Designing a Minibinder Against SarZ

The starting design is a helical minibinder of 94 residues, and the modelling finds no reliable way to seat it on its target, the HTH-type transcriptional regulator SarZ. All structures and binding effects described here are computed predictions rather than measurements.

Target sequence: MDNKEKIYEEALKLDNQICFPLYAASRLIVRKYRPMLEKIGLTYPQYLVMMVLWENKNMNVKDLGEKLYLDSGTLTPLLKRLEAADFISRERDKKDERTVIINLTDKGTKLKQDAKEIPISMMEDCCGESIDLIKLRESLNELIKSLK

Starting design: GYYARLIAREERRLDRLAHRLYRQQRALAAARAAAGGEEEDEEEKKTKKLIMEAQYVFDDLMELREDMKGGVSPAQMARFRSLVRRVEALLDAQ

Predicted structure:
Amino acid sequence: MDNKEKIYEEALKLDNQICFPLYAASRLIVRKYRPMLEKIGLTYPQYLVMMVLWENKNMNVKDLGEKLYLDSGTLTPLLKRLEAADFISRERDKKDERTVIINLTDKGTKLKQDAKEIPISMMEDCCGESIDLIKLRESLNELIKSLK
Amino acid sequence: GYYARLIAREERRLDRLAHRLYRQQRALAAARAAAGGEEEDEEEKKTKKLIMEAQYVFDDLMELREDMKGGVSPAQMARFRSLVRRVEALLDAQ
Repeated sequence: MDNKEKIYEEALKLDNQICFPLYAASRLIVRKYRPMLEKIGLTYPQYLVMMVLWENKNMNVKDLGEKLYLDSGTLTPLLKRLEAADFISRERDKKDERTVIINLTDKGTKLKQDAKEIPISMMEDCCGESIDLIKLRESLNELIKSLK
Repeated sequence: GYYARLIAREERRLDRLAHRLYRQQRALAAARAAAGGEEEDEEEKKTKKLIMEAQYVFDDLMELREDMKGGVSPAQMARFRSLVRRVEALLDAQ
């Protein structure tokens, strides 16, 4: 086996893949969130939507999809379920019927208090001194930017 | 296409199930508001758990539907139908 074929063979091994740790970490993190999020009635994608709204109070659907990297086919059913739980309301912009504005309800606003321990619990579970979360986030954002 | 027509039929069923889920979520929210913060009983906890599980299956279905836009395998179609039937069973258990 020449050196070129050995390099190709090593490149196909799972342990040498950069992308597999990203895939695995993503799935493991979401699974760790699930028991905490079930207690407050959210799935993980719903939690992401709520975090954006807790920071911004309202947002149109287009901007929300752009911020979360979700298309409308995925986002609209998600928002309908949040509306059904009375955490958000949806309304059309009076001046542009194509624009849908997402607002927090009073119940959705109060939910933030029930959720405030979740980031702390995740940091305790994931934060060993060996993981620099700020540097990791920066690298992941650079990767996302290059993949767009 | 052949798979496009099969998917369209299952999507109409899924849409009806989504409306059922919406109504059950609204009913639960209304019941919680009327209870005024009182502790949930065992029946309420069961209903809440079934609704949450149905929501997770809906999330899985939305991801699978997105994957299927690029082409549908028999395995994907079988899984799609299986997940639709699981949502139906969860909602029927209410």

Each step swaps binder residues in the baseline, the best design so far, and is judged against it.

Step 1. Tyr22 to Arg changes the first helix, where the tyrosine has no dependable contacts yet. The swap is predicted to be deleterious and is dropped. The variant also lacks a settled position, so contacts cannot explain the difference.

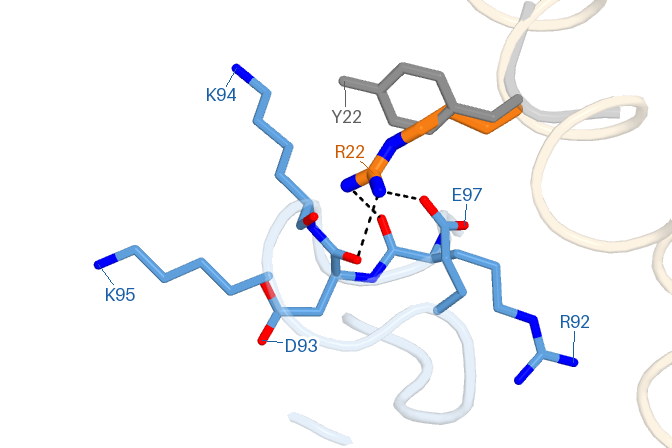
Tyr22 to Arg near target Arg92, Asp93 and Glu97, with the old binder overlaid on the new pose (old side chain gray, new orange, target residues blue). The close-ups each come from a single predicted structure, whose polar contacts are dashed; the text follows the consensus of the predictions, so the two can differ.

Step 2. Gln55 to Asn shortens an amide side chain in the second helix, again with no established partner. This is predicted to be beneficial and becomes the baseline. The binder now has a defined pose, with Asn55 hydrogen bonding to target Gln46 and Arg81 and adding a backbone hydrogen bond with Arg81. The shorter side chain probably holds its amide at a suitable distance from these partners.

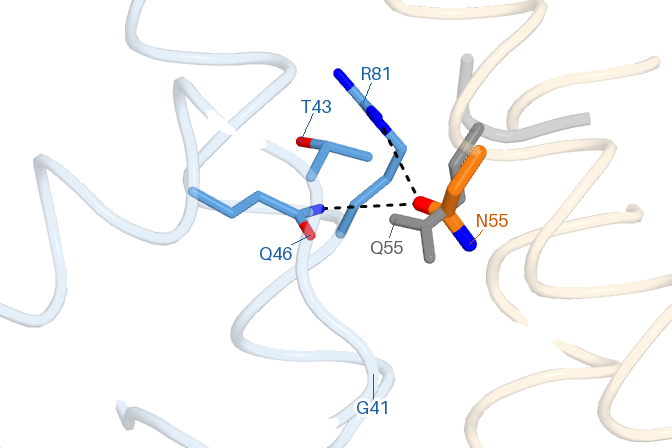
Gln55 to Asn, with target Gly41, Thr43, Gln46 and Arg81.

Step 3. Gln25 to Lys replaces a first-helix residue that hydrogen bonds to the backbone of target Arg81 and rests against target Ala84. The predicted effect is strongly deleterious, and Gln25 stays. No reliable pose remains, perhaps because the added positive charge sits poorly beside that arginine.

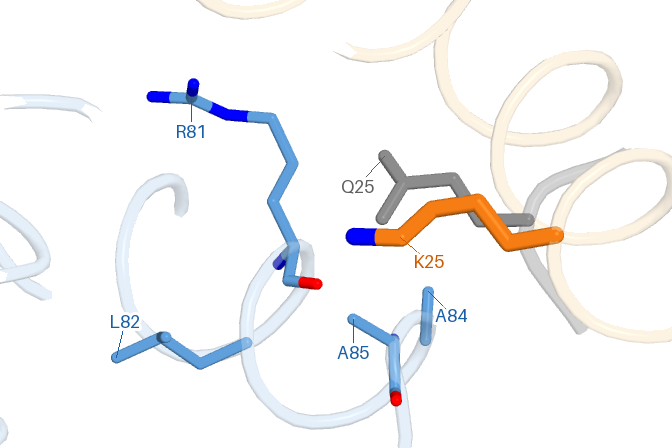
Gln25 to Lys, overlaid on the earlier pose by target Arg81, Ala84 and Ala85.

Step 4. Leu21 to Ile reshapes a first-helix side chain lying against target Arg81. It is predicted to be strongly deleterious and is discarded. The binder loses its defined placement. Isoleucine is similarly hydrophobic but branches closer to the backbone, which may suit both the helix and this contact less well.

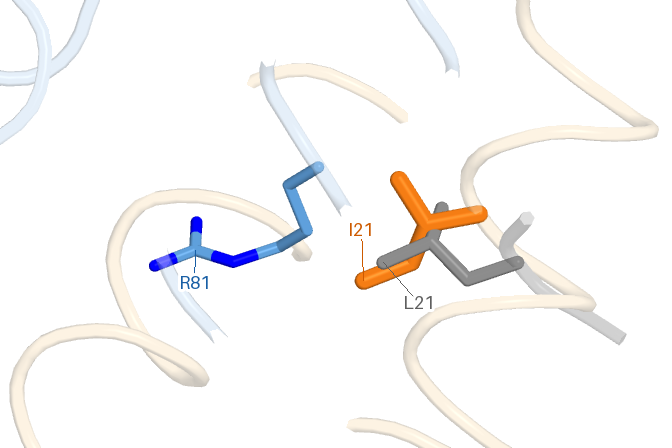
Leu21 to Ile beside target Arg81.

Step 5. Tyr22 to Arg returns, with the tyrosine now packed against target Lys80 and Ala84. Here the swap is predicted to be beneficial, and it is carried forward. Arg22 keeps the same partners, while binder Gln25 and Asn55 lose their backbone hydrogen bonds with target Arg81, and Asn55 loses its bond to target Gln46. These contacts do not explain the gain, but the contrast with step 1 shows that a swap's effect can depend on the surrounding sequence.

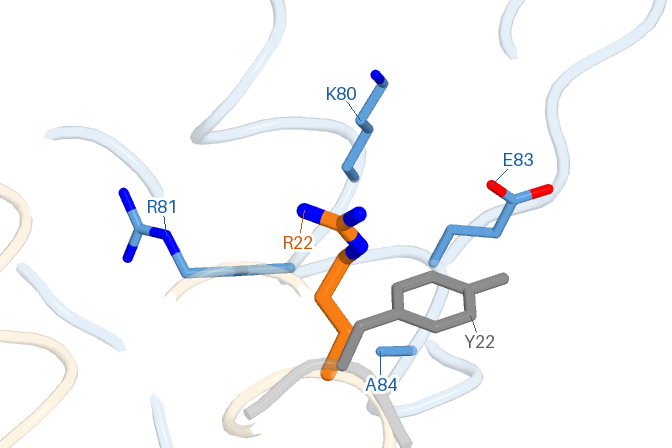
Tyr22 to Arg, with target Lys80, Arg81, Glu83 and Ala84.

Step 6. Asn55 to Glu puts a longer, acidic side chain where the asparagine hydrogen bonds to target Arg81. The change is predicted to be strongly deleterious, so Asn55 remains. The variant finds no dependable seat. Although glutamate could pair with arginine, it is as long as the original glutamine, suggesting that fit matters more here than charge.

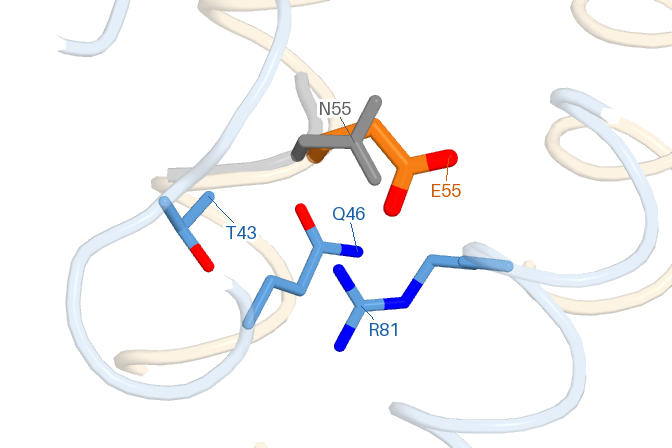
Asn55 to Glu, overlaid on the earlier pose by target Thr43, Gln46 and Arg81.

Step 7. Leu21 to Arg exchanges the hydrophobic contact with target Arg81 for a charged side chain. Predicted to be strongly deleterious, it is set aside. The pose becomes uncertain, plausibly because the arginines repel each other.

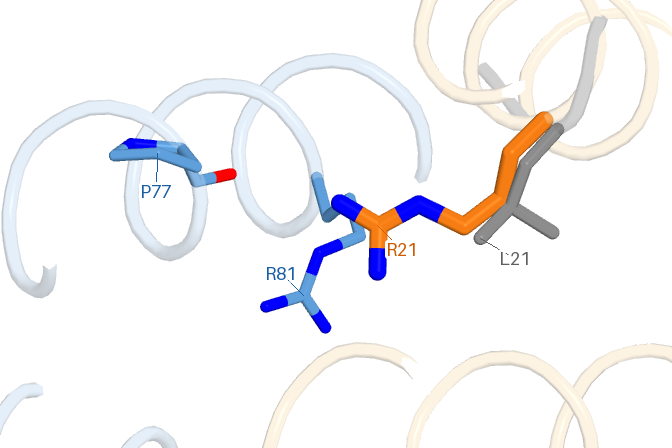
Leu21 to Arg, overlaid on the earlier pose by target Pro77 and Arg81.

Step 8. Met52 to Gln places a polar group where the second helix meets target loop residues Gly41 and Leu42. This is predicted to be deleterious, and Met52 stays. The binder adopts a different pose, with Gln52 touching and hydrogen bonding to target Glu83. The nonpolar methionine probably helps hold the helix against the loop.

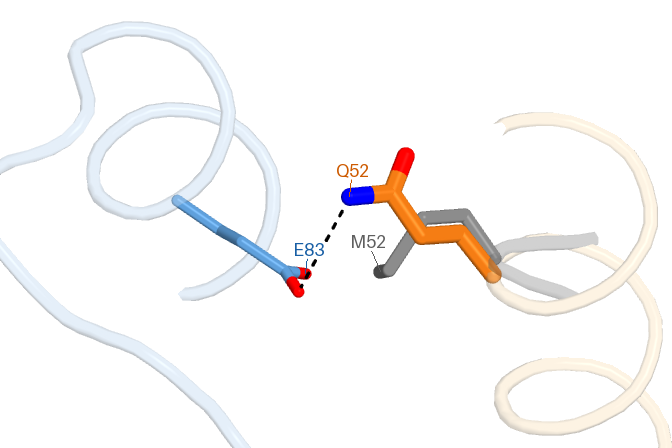
Met52 to Gln near target Glu83, with the old binder overlaid on the new pose.

Step 9. Ala75 to Gln enlarges a third-helix residue that has no lasting contact with SarZ. The swap is predicted to be neutral and is not kept. Gln75 finds no steady partner either, consistent with a position outside the interface.

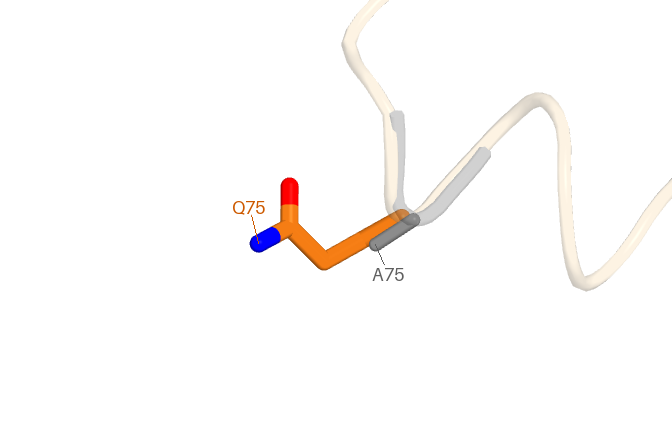
Ala75 to Gln, with no target residue near enough to draw.

Step 10. Leu21 to Pro, Ala29 to Leu and Asp59 to Glu come together. Leu21 lies against target Arg81, and Ala29 grazes target Ala84, Ala85, Asp86 and Lys107. Asp59 packs against and hydrogen bonds to target Thr43 and forms a salt bridge with target Arg81. The combination is predicted to be strongly deleterious and is dropped. No clear pose survives. Proline is a plausible cause because it disrupts helices, but the effects cannot be separated.

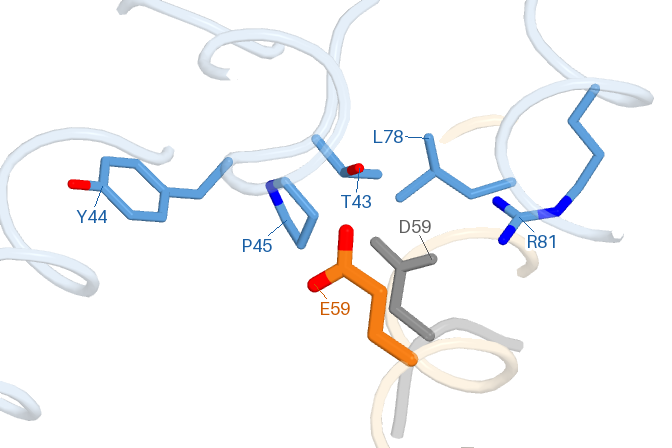
Asp59 to Glu, overlaid on the earlier pose by target Thr43, Pro45 and Arg81.

Step 11. Ala29 to Val enlarges the first-helix residue that grazes target Ala84, Ala85, Asp86 and Lys107. It is predicted to be beneficial and joins the baseline. Val29 settles against target Ala85 and Asp86, while binder Gln25 gains packing with target Ala85 and binder Asp59 with target Pro45. The added bulk probably fills a gap and seats both helices more closely.

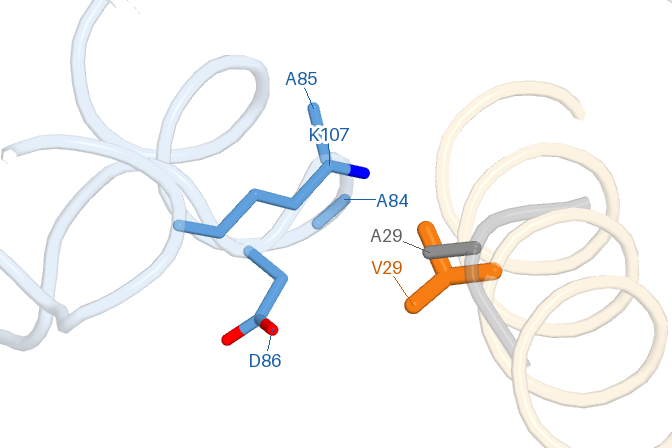
Ala29 to Val, with target Ala84, Ala85, Asp86 and Lys107.

Step 12. Asn55 to His substitutes a ring at a position now making side-chain and backbone hydrogen bonds with target Arg81. The result is predicted to be strongly deleterious, leaving the baseline unchanged. The binder can no longer be placed reliably, perhaps because the ring is too bulky to reproduce the amide's geometry.

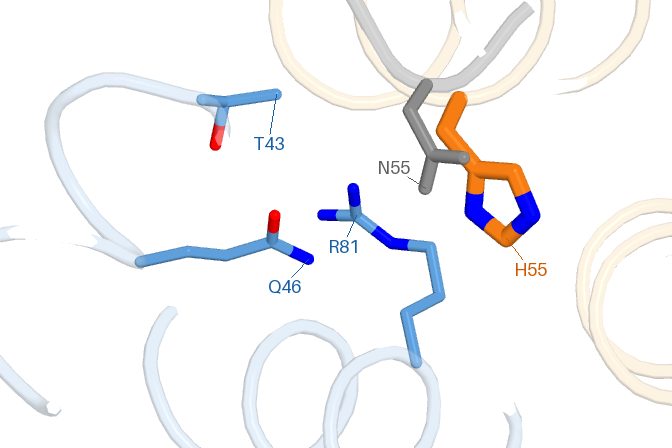
Asn55 to His, overlaid on the earlier pose by target Thr43, Gln46 and Arg81.

Step 13. Phe58 to Asp replaces a second-helix aromatic ring that only brushes target Arg81. This is predicted to be strongly deleterious and is discarded. Asp58 packs against that arginine and forms a salt bridge with it, but the pose shifts. Binder Glu11, Ala18 and Arg22 gain contacts with target Pro77, Arg81 and Ala85, respectively, while binder Arg22 leaves target Lys80 and binder Gln25 leaves target Ala84. The rearrangement apparently costs more than the salt bridge returns.

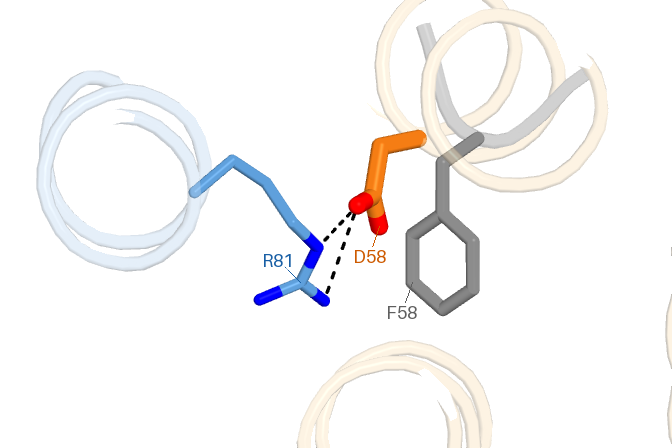
Phe58 to Asp beside target Arg81.

Step 14. Asn55 to Ser trades the amide bonded to target Arg81 for a small hydroxyl. The predicted effect is strongly deleterious, and asparagine is retained. Ser55 hydrogen bonds to target Arg92 instead. Binder Glu53 loses its salt bridge with target Arg34, and binder Asp59 loses its packing with target Pro45. Serine may be too short to hold the original arrangement.

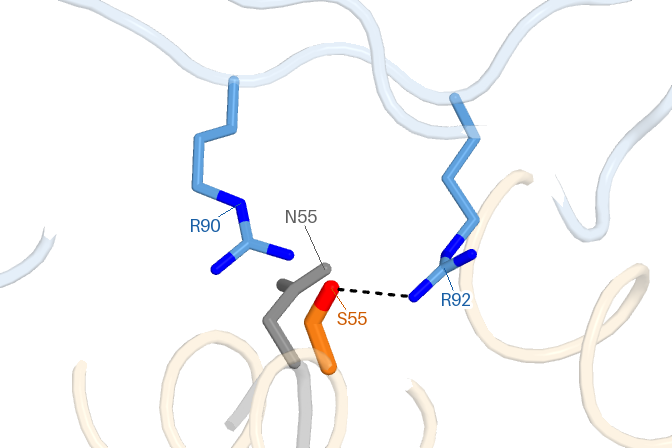
Asn55 to Ser near target Arg90 and Arg92, with the old binder overlaid on the new pose.

Step 15. Val29 to Met, Phe58 to Gln and Lys69 to Asn are combined. Val29 rests on target Ala85 and Asp86, Phe58 brushes target Arg81, and Lys69, in the second helix, forms a salt bridge with target Asp71. The set is predicted to be strongly deleterious and is dropped. No settled pose emerges. Crowding at 29, polarity at 58 or the lost charge at 69 could each contribute.

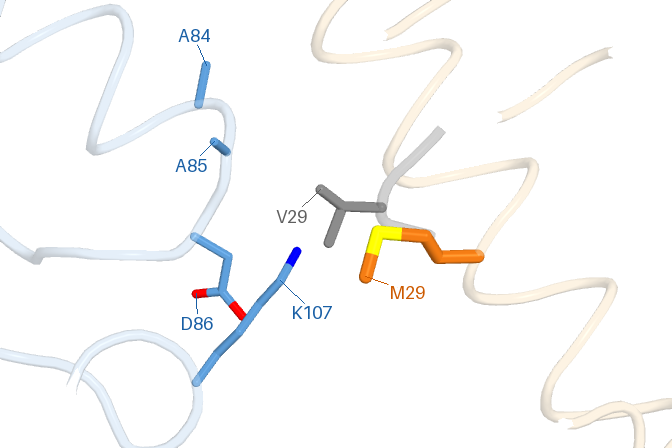
Val29 to Met, overlaid on the earlier pose by target Ala85, Asp86 and Lys107.

Step 16. Ala18 to Glu, Leu21 to Tyr and Phe58 to Leu are made together. Ala18, in the first helix, has no steady partner, and the other two now only skim target Arg81. The set is predicted to be beneficial and becomes the baseline. Glu18 forms a salt bridge with that arginine, and Tyr21 and Leu58 pack against it. Binder Asn55 regains its hydrogen bond to target Gln46, and target Thr74 gains packing from binder Met62 and a hydrogen bond from binder Glu66. Binder Met52 loses contact with target Leu42, as does binder Arg65 with the backbone of target Gly73. Fuller enclosure of target Arg81 may explain the gain, though no single swap can be credited.

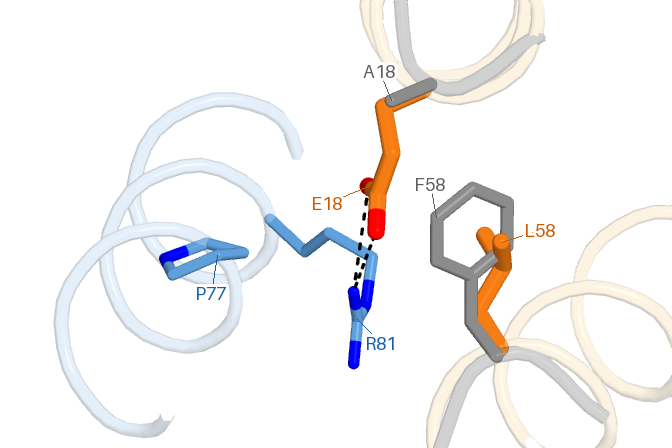
Phe58 to Leu and Ala18 to Glu, with target Pro77 and Arg81.

Step 17. Ile51 to Asn introduces a polar side chain at a second-helix position with no persistent target contact. It is predicted to be neutral, and Ile51 stays. Asn51 also lacks a steady partner, which probably explains the indifference.

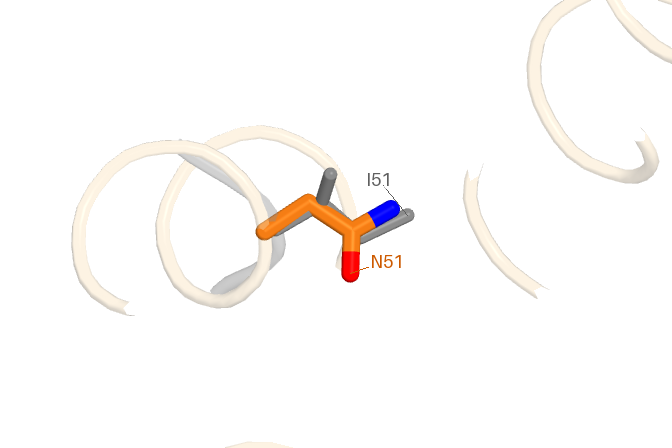
Ile51 to Asn, with no target residue near enough to draw.

The best design is the baseline from step 16, carrying Ala18 to Glu, Leu21 to Tyr, Tyr22 to Arg, Ala29 to Val, Gln55 to Asn and Phe58 to Leu. It is predicted to be far better than the start, and its interface is modelled with confidence.

Final design: GYYARLIAREERRLDRLEHRYRRQQRALVAARAAAGGEEEDEEEKKTKKLIMEANYVLDDLMELREDMKGGVSPAQMARFRSLVRRVEALLDAQ

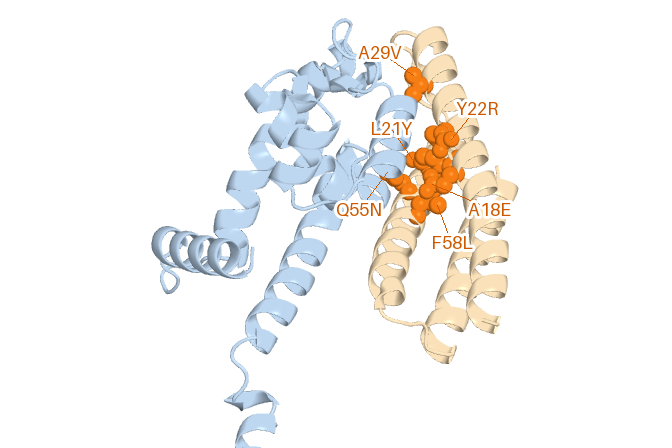
The final complex, with the target pale blue, the binder pale orange and side chains that differ from the start as orange spheres.

For this face of SarZ, the predictions favor a binder that surrounds target Arg81 from two helices. Binder Glu18 and Asp59 supply negative charge, Tyr21 and Leu58 supply packing, and Asn55 hydrogen bonds to both that arginine and target Gln46. The short amide at 55 is the clearest preference, outperforming Gln, Glu, His and Ser.

Around this center, the predictions favor a compact nonpolar Val29 against target Ala85, an uncharged Gln25 and a long Arg22 against target Ala84, and a nonpolar Met52 by target Gly41. Other modelled contacts are never tested individually: binder Tyr56 and Asp59 lie against the target loop at Thr43, binder Met62 and Glu66 meet target Thr74, and binder Glu53 and Lys69 pair with target Arg34 and Asp71, respectively.

In the binder, the predictions disfavor positive charge at 21 or 25, isoleucine at 21, glutamine at 52 and aspartate at 58. The last two show that a new hydrogen bond or salt bridge can be a poor trade when the whole binder moves as it forms.